# Editing a nanobody against a HEAT repeat protein

The target is a HEAT repeat domain-containing protein from Bacillales.

Target sequence: MALYGEEFDLIQDTLVKFSNSEDENIRGIAILCYGDLARIYGNIDKNLVLPIVSKGLKDKSSFVKGHSNSALDDIKFFVK

Starting nanobody, numbered sequentially along the chain: QVQLVESGGGLVQAGGSLRLSCAASGLDFSFFNIGWFRQAPGKEREFVAAILVTGDTEYADSVKGRFTISRDNSKNTQYLQMNSLKPEDTAVYYCAAAELSADFTEEEIDYWGQGTQVTVSS

This is the structural model for those sequences.
């Protein structure tokens, strides 16, 4: 039970910082992790996450754009 | 199958108000940038208003201060409140939705409604 709720929120909040990293690899992987969270938990904080994914879809890095696309696909598929 | 269905159009006198609604089926509006375009007879479809996934709103200069866009994600519906209507607002109004990777421009809209007629008489 500890993994659901408090830890889920902490993971989502921690990824915000990484999603703003100057390193495209860190930034892209952080966004991909939101897709993984959606897959595992069937939920995300849409108000927090969708703006981040939207920005990543328009990132200068093709790596970040690709991972943002993957994250969005997972979010759309797994989040009710 | 995706369907966007507009309602609320009709005939109104200048200075009046109308509220347009657009309900979606087959997609979840909460994952899209959504909004409205309009097309008057004789030509080009033009942007009216958008509400983005961030909650930010955008308006054409010709409607700023008179029109208000909103959404209710629980009903999978967006709304356009049109106040202080003018004869030049007469047009077919189209509900529109774009994927987050797209700009909210006519050329990049992914889904269109069938349109609802708004006629403003003087």
């Amino acid at each position: 039970m500890a993994l659901y709720g408090e830890e889920f929120d902490l993971i989502q909040d921690t990824l915000v910082k990484f999603s703003n990293s100057e390193d495209e690899n860190i930034r892209g992987i952080a966004i991909l992790c939101y897709g993984d969270l959606a897959r595992i938990y069937g939920n995300i904080d849409k108000n927090l996450v969708l703006p981040i994914v939207s920005k990543g879809l328009k990132d200068k890095s093709s790596f970040v754009k690709g991972h943002s696309n993957s994250a969005l696909d997972d979010i759309k598929f797994f989040v009710k | 199958q995706v369907q966007l269905v507009e309602s609320g159009g009709g005939l109104v006198q200048a200075g009046g108000s109308l509220r347009l609604s657009c309900a979606a089926s087959g997609l979840d509006f909460s994952f899209f940038n959504i909004g409205w375009f309009r097309q008057a007879p004789g030509k080009e479809r033009e942007f009216v208003a958008a509400i983005l996934v961030t909650g930010d709103t955008e308006y054409a200069d010709s409607v700023k201060g008179r029109f208000t866009i909103s959404r209710d994600n629980s009903k999978n519906t967006q709304y356009l409140q049109m106040n202080s209507l003018k004869p030049e607002d007469t047009a077919v109004y189209y509900c529109a939705a774009a994927e987050l990777s797209a700009d909210f421009t006519e050329e990049e809209i992914d889904y269109w409604g069938q349109g609802t007629q708004v006629t403003v008489s003087s």

Every structure and binding outcome here is computed, and none has been measured.

## Step 1: V53Y

What happens when V53 in the binder's CDR2 becomes tyrosine?

Predicted binding is greatly reduced. Valine rests against the target's L50, while the tyrosine variant has no reliable pose. The ring may be too bulky for this spot.

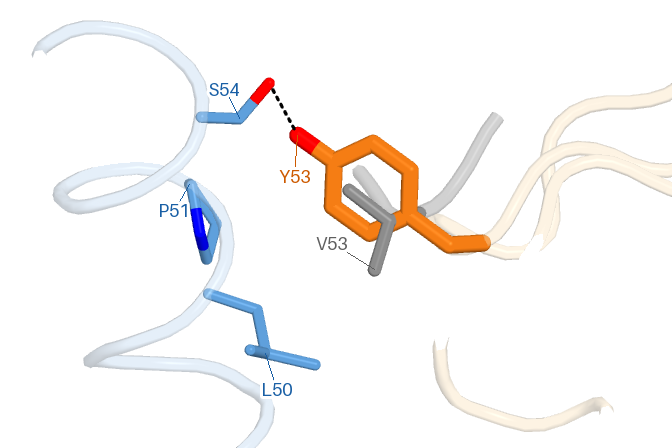
V53Y near target L50, P51 and S54, with the old side chain gray, the new one orange and target residues blue. These views use one predicted model apiece and draw its polar contacts as dashes; the text goes by what most predictions agree on, which may be fewer bonds.

## Step 2: F31Q

How does glutamine fare in place of F31 in CDR1?

It comes out far behind in the prediction. Phenylalanine lies against target K46, L50, I75 and K76, and without it the model cannot place the binder with confidence. A polar amide probably covers these nonpolar side chains and lysine stems poorly.

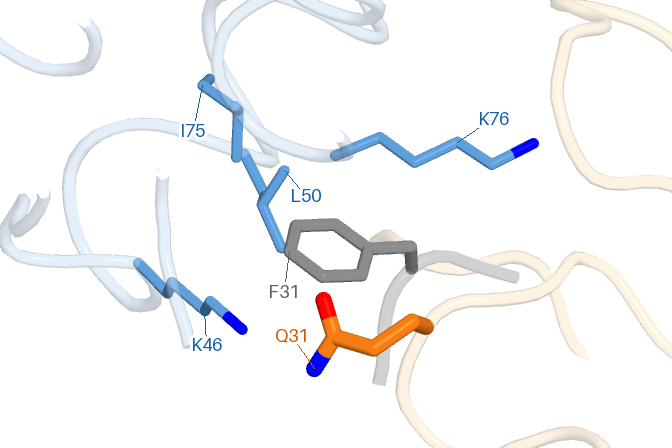
F31Q with target K46, L50, I75 and K76.

## Step 3: L100I

Does swapping leucine for its isomer in CDR3 matter?

Predicted binding is improved, and L100I joins the running best. Leucine only grazes target S54, L57, K58 and L72, whereas isoleucine sits snugly against S54, L57 and L72. Branching nearer the backbone seems to suit this surface, even though binder S30 loses its hydrogen bond to target K46.

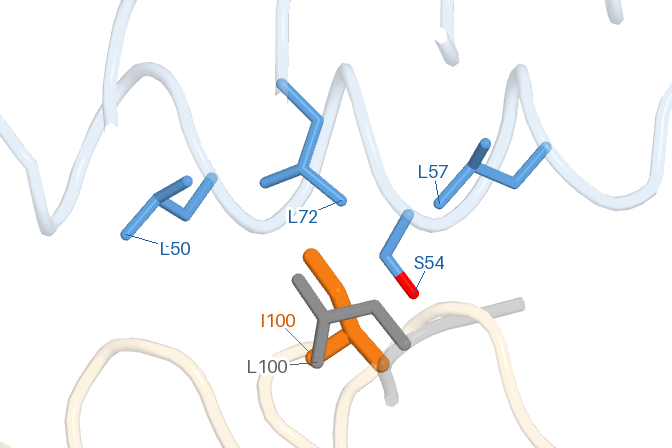
L100I with target L50, S54, L57 and L72.

## Step 4: D28W

What does tryptophan do at position 28 in CDR1?

The design is much less likely to bind, by the model. D28 forms a salt bridge with target K46, which uncharged tryptophan cannot reproduce, and no dependable pose emerges.

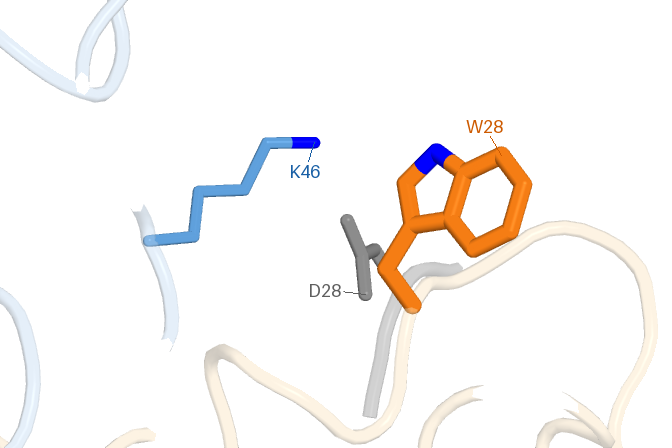
D28W beside target K46.

## Step 5: D28S

And a small, polar serine at the same position?

It comes out behind in the prediction, though by less than tryptophan. The salt bridge gives way to a faint contact with target K46. Since serine adds no bulk, the lost charge is the likely cause.

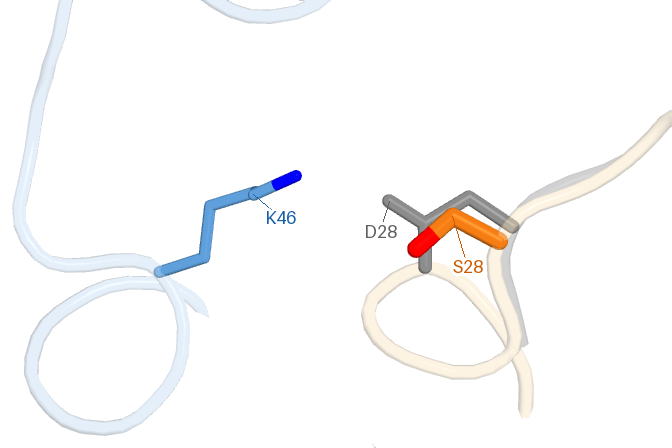
D28S beside target K46.

## Step 6: V53Y

How does V53Y fare with I100 in place?

Predicted binding again falls sharply. This time there is a pose, with tyrosine against target L50 and P51. Binder F32 gains contact with target K76, and I100 gains contact with L50 and a backbone hydrogen bond to S54.

However, the D28 salt bridge disappears, F31 leaves target L72, and T54 leaves target P51. The ring appears to shift the binder into a poorer arrangement.

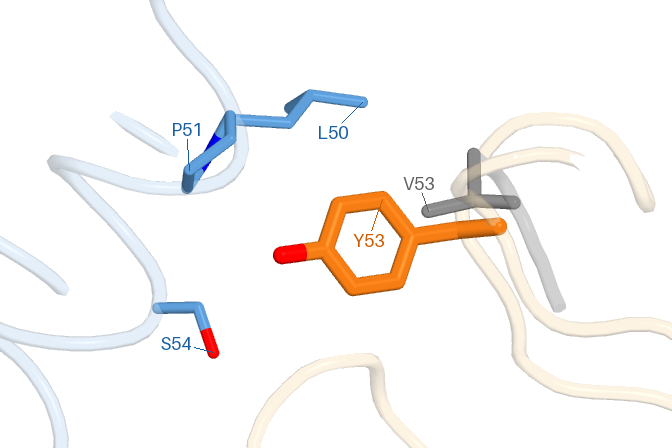
V53Y with target L50, P51 and S54, the old binder laid onto the new pose.

## Step 7: T54Q

What follows from lengthening the binder's T54 in CDR2 to glutamine?

Predicted binding is essentially unchanged, so threonine stays. Threonine contacts target P51, while glutamine also reaches K55 and S54, hydrogen bonding to the latter. Binder V53 meets target S54 too. The added contacts do not explain why there is no gain.

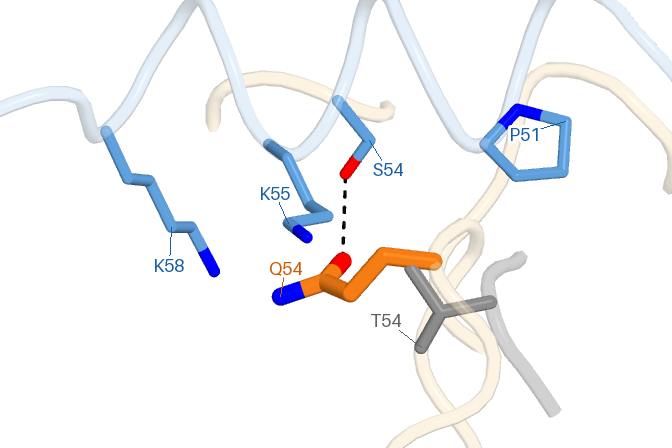
T54Q with target P51, S54, K55 and K58.

## Step 8: D28I

How does isoleucine compare with D28?

It falls far behind in the prediction, with the binder's placement left uncertain. A hydrocarbon side chain offers no partner for the charge of target K46.

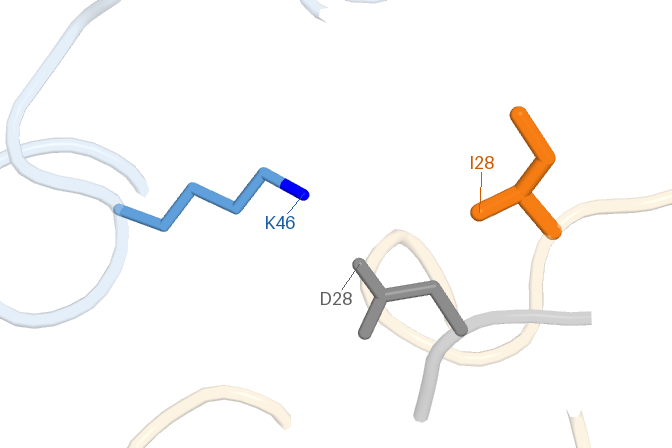
D28I beside target K46.

## Step 9: D28F

What about phenylalanine there?

By the model, this variant is far less likely to bind, and it has no trustworthy pose. An aromatic ring can sometimes pair with a lysine, but here it seems a poor substitute for the salt bridge to target K46.

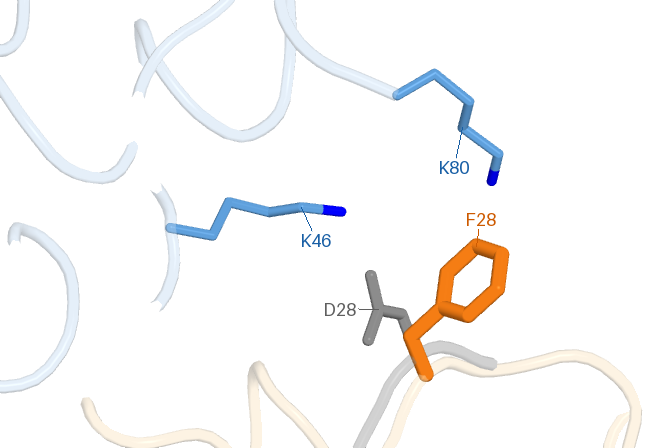
D28F with target K46 and K80.

## Step 10: I100R

What is the effect of arginine at position 100?

Predicted binding drops steeply. Isoleucine fits against target S54, L57 and L72, whereas arginine yields no convincing complex. A long, charged side chain probably suits the two leucines badly, especially on a face rich in lysines.

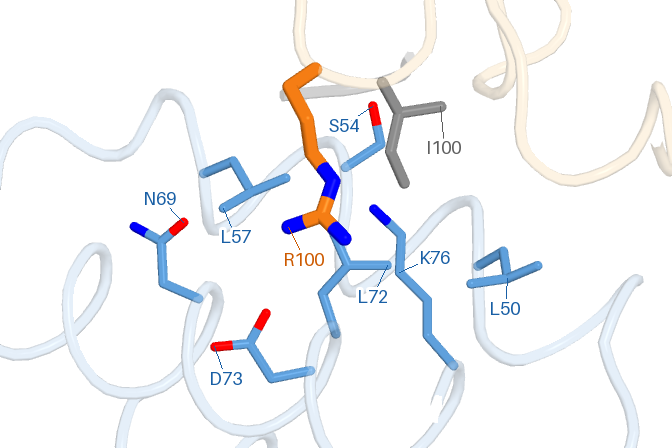
I100R laid onto the earlier design's pose, with target L50, S54, L57, N69, L72, D73 and K76.

## Step 11: E99Y

How does the design respond when E99 in CDR3 becomes tyrosine?

It comes out well behind in the prediction. Glutamate forms a salt bridge with target K76. Tyrosine lies against K46 and L50 instead, and binder T54 loses touch with target P51. The charge pair may help hold the binder in position.

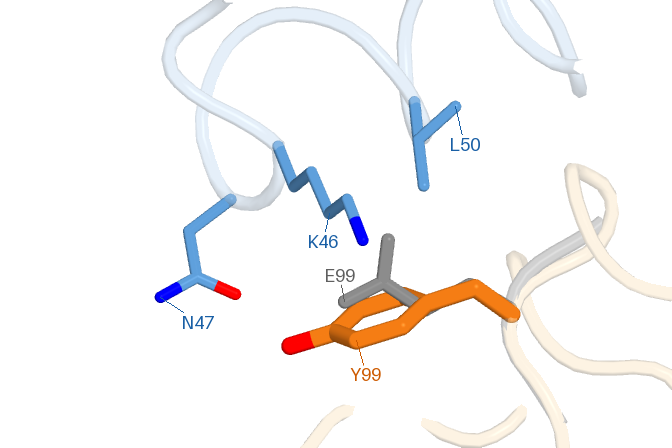
E99Y with target K46, N47 and L50, the old binder laid onto the new pose.

## Step 12: F31L

What happens if position 31 stays hydrophobic but becomes leucine?

Predicted binding is greatly reduced. In the running best, F31 spans target K46, L50, L72, I75 and K76, but leucine reaches only L50. Taken with F31Q, this suggests that the site needs the ring's breadth as well as its nonpolar character.

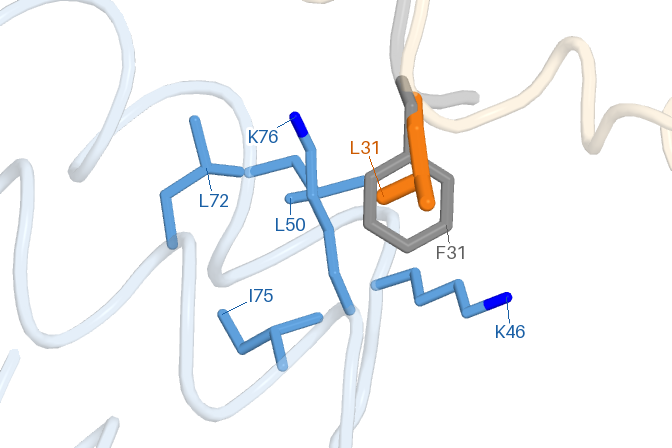
F31L with target K46, L50, L72, I75 and K76.

## Step 13: I100K

How does lysine fare at position 100?

The model makes this design much less likely to bind. Isoleucine's fit against target S54, L57 and L72 gives way to an unresolved pose. As with arginine, a positive charge seems ill suited to this largely nonpolar patch.

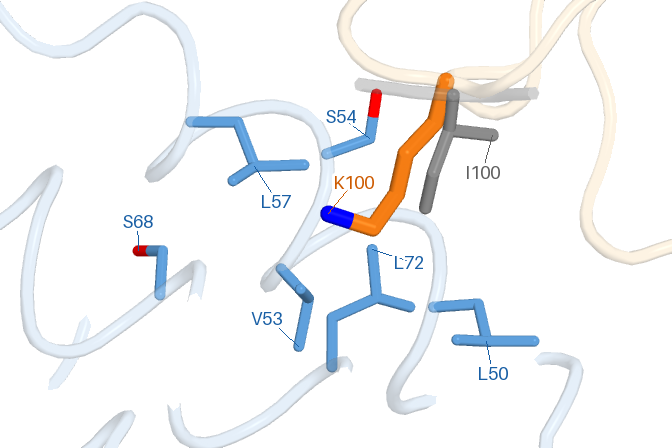
I100K laid onto the earlier design's pose, with target L50, V53, S54, L57, S68 and L72.

## Step 14: S101W

What comes of enlarging S101 in CDR3 to tryptophan?

The variant lands far behind in the prediction. Serine only brushes target L57 and L72, and with tryptophan the model settles on no clear arrangement. There may be too little room, since a light contact need not mean an empty pocket.

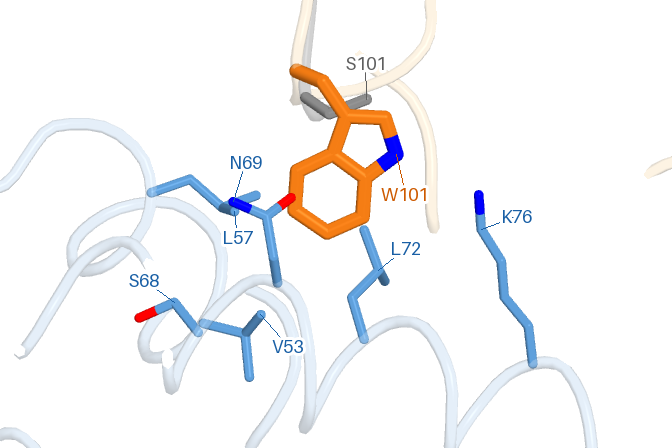
S101W laid onto the earlier design's pose, with target V53, L57, S68, N69, L72 and K76.

## Step 15: T54D

What does aspartate do at binder position 54?

The design is more likely to bind, by the model, and T54D joins L100I in the running best. Where threonine touched target P51, aspartate lies against K55 and forms a salt bridge with K58.

Binder V53 also gains contact with target S54, but it did so with T54Q without benefit. The new charge pair is therefore the likelier explanation.

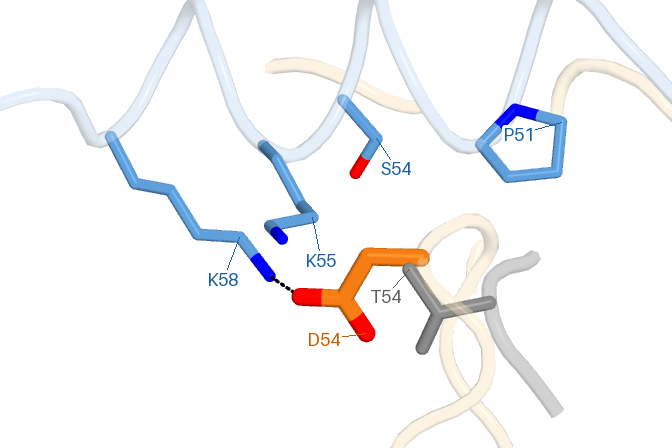
T54D with target P51, S54, K55 and K58.

## Step 16: D28W

How does D28W fare now that the binder carries D54?

Predicted binding is again greatly reduced, and the pose is unreliable. The salt bridge in CDR2 apparently cannot make up for losing the one between D28 and target K46.

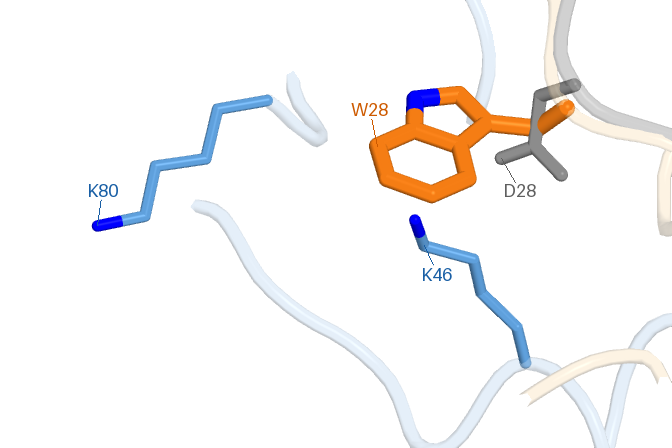
D28W with target K46 and K80.

## Step 17: S30V

What changes when S30 in CDR1 becomes valine?

The two come out about level in the prediction, so serine stays. Serine skims target N47 and L50, while valine sits more closely against K46 and L50. A small nonpolar group seems tolerated, but its contacts bring no clear gain.

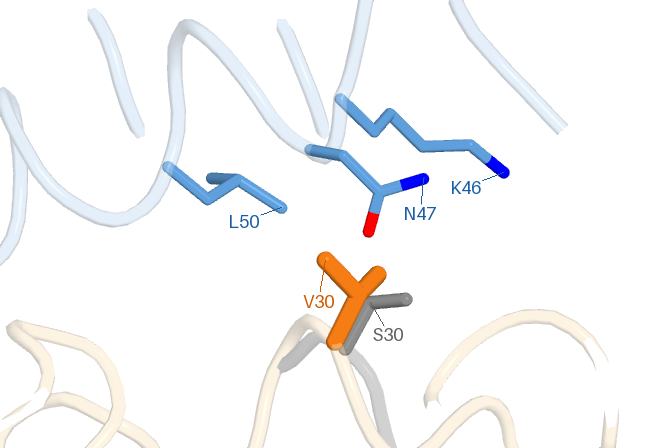
S30V with target K46, N47 and L50.

## Step 18: S30Q

And glutamine at position 30?

By the model, it is far less likely to bind. Serine's light contact with target N47 and L50 is replaced by an uncertain pose. Because serine and valine both fit, glutamine's length may be the problem, though no contacts confirm this.

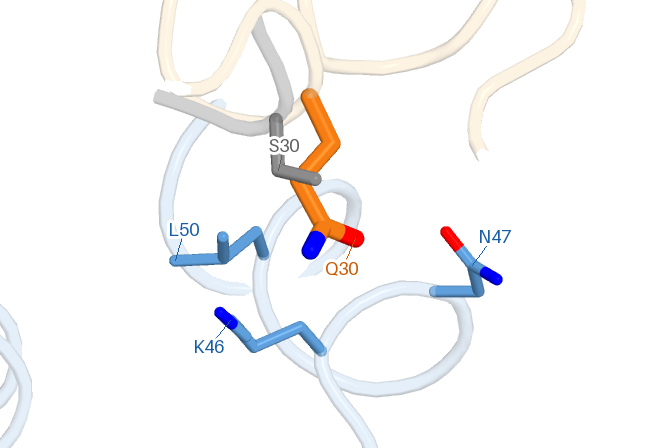
S30Q laid onto the earlier design's pose, with target K46, N47 and L50.

## Step 19: E99D

What results from shortening E99 to aspartate?

It comes out ahead in the prediction and enters the running best. Both acids form a salt bridge with target K76, and with the edit F31 loses contact with target L72 and I100 with target L57. These contacts do not explain the gain, though a shorter, less flexible side chain may hold the bridge more economically.

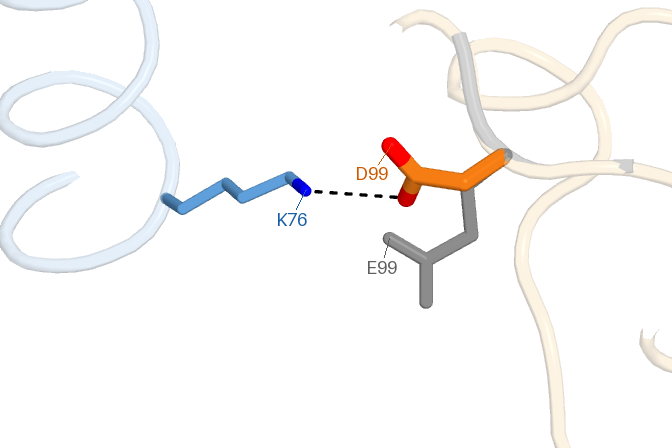
E99D beside target K76.

## The resulting design

The best design overall carries L100I, T54D and E99D. It comes out far ahead of the starting nanobody in the prediction, and its interface is modelled with confidence.

Final sequence: QVQLVESGGGLVQAGGSLRLSCAASGLDFSFFNIGWFRQAPGKEREFVAAILVDGDTEYADSVKGRFTISRDNSKNTQYLQMNSLKPEDTAVYYCAAADISADFTEEEIDYWGQGTQVTVSS

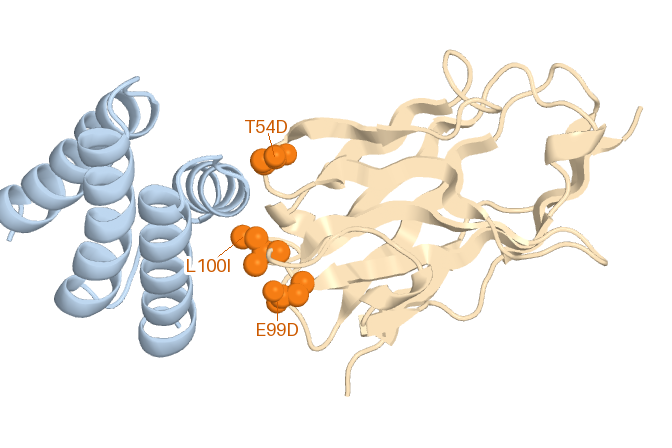
The whole final complex, with the target pale blue, the binder pale orange and side chains that differ from the start as orange spheres.

## What this target wants from a binder

The predictions favor acidic side chains facing the lysines of this helical surface: binder D28 with target K46, D54 with K58, and D99 with K76. Every uncharged replacement tried at 28 or 99 reduces predicted binding. Aspartate is preferred to glutamate at 99, and to threonine or glutamine at 54.

They also favor closely fitted nonpolar groups. Binder F31 spreads its ring over target K46, L50, I75 and K76, compact V53 meets target L50 and S54, and I100 sits against target S54 and L72. The final model adds a backbone hydrogen bond from D54 to target S54 and a hydrogen bond from framework N73 to target N47, although N73 was never varied.

The predictions argue against positive charge at binder position 100, large rings at 28, 53, 99 or 101, glutamine at 30, and trading F31 for leucine or glutamine. Extra contacts alone do not ensure better predicted binding, which seems to depend on matching charge and shape at each position.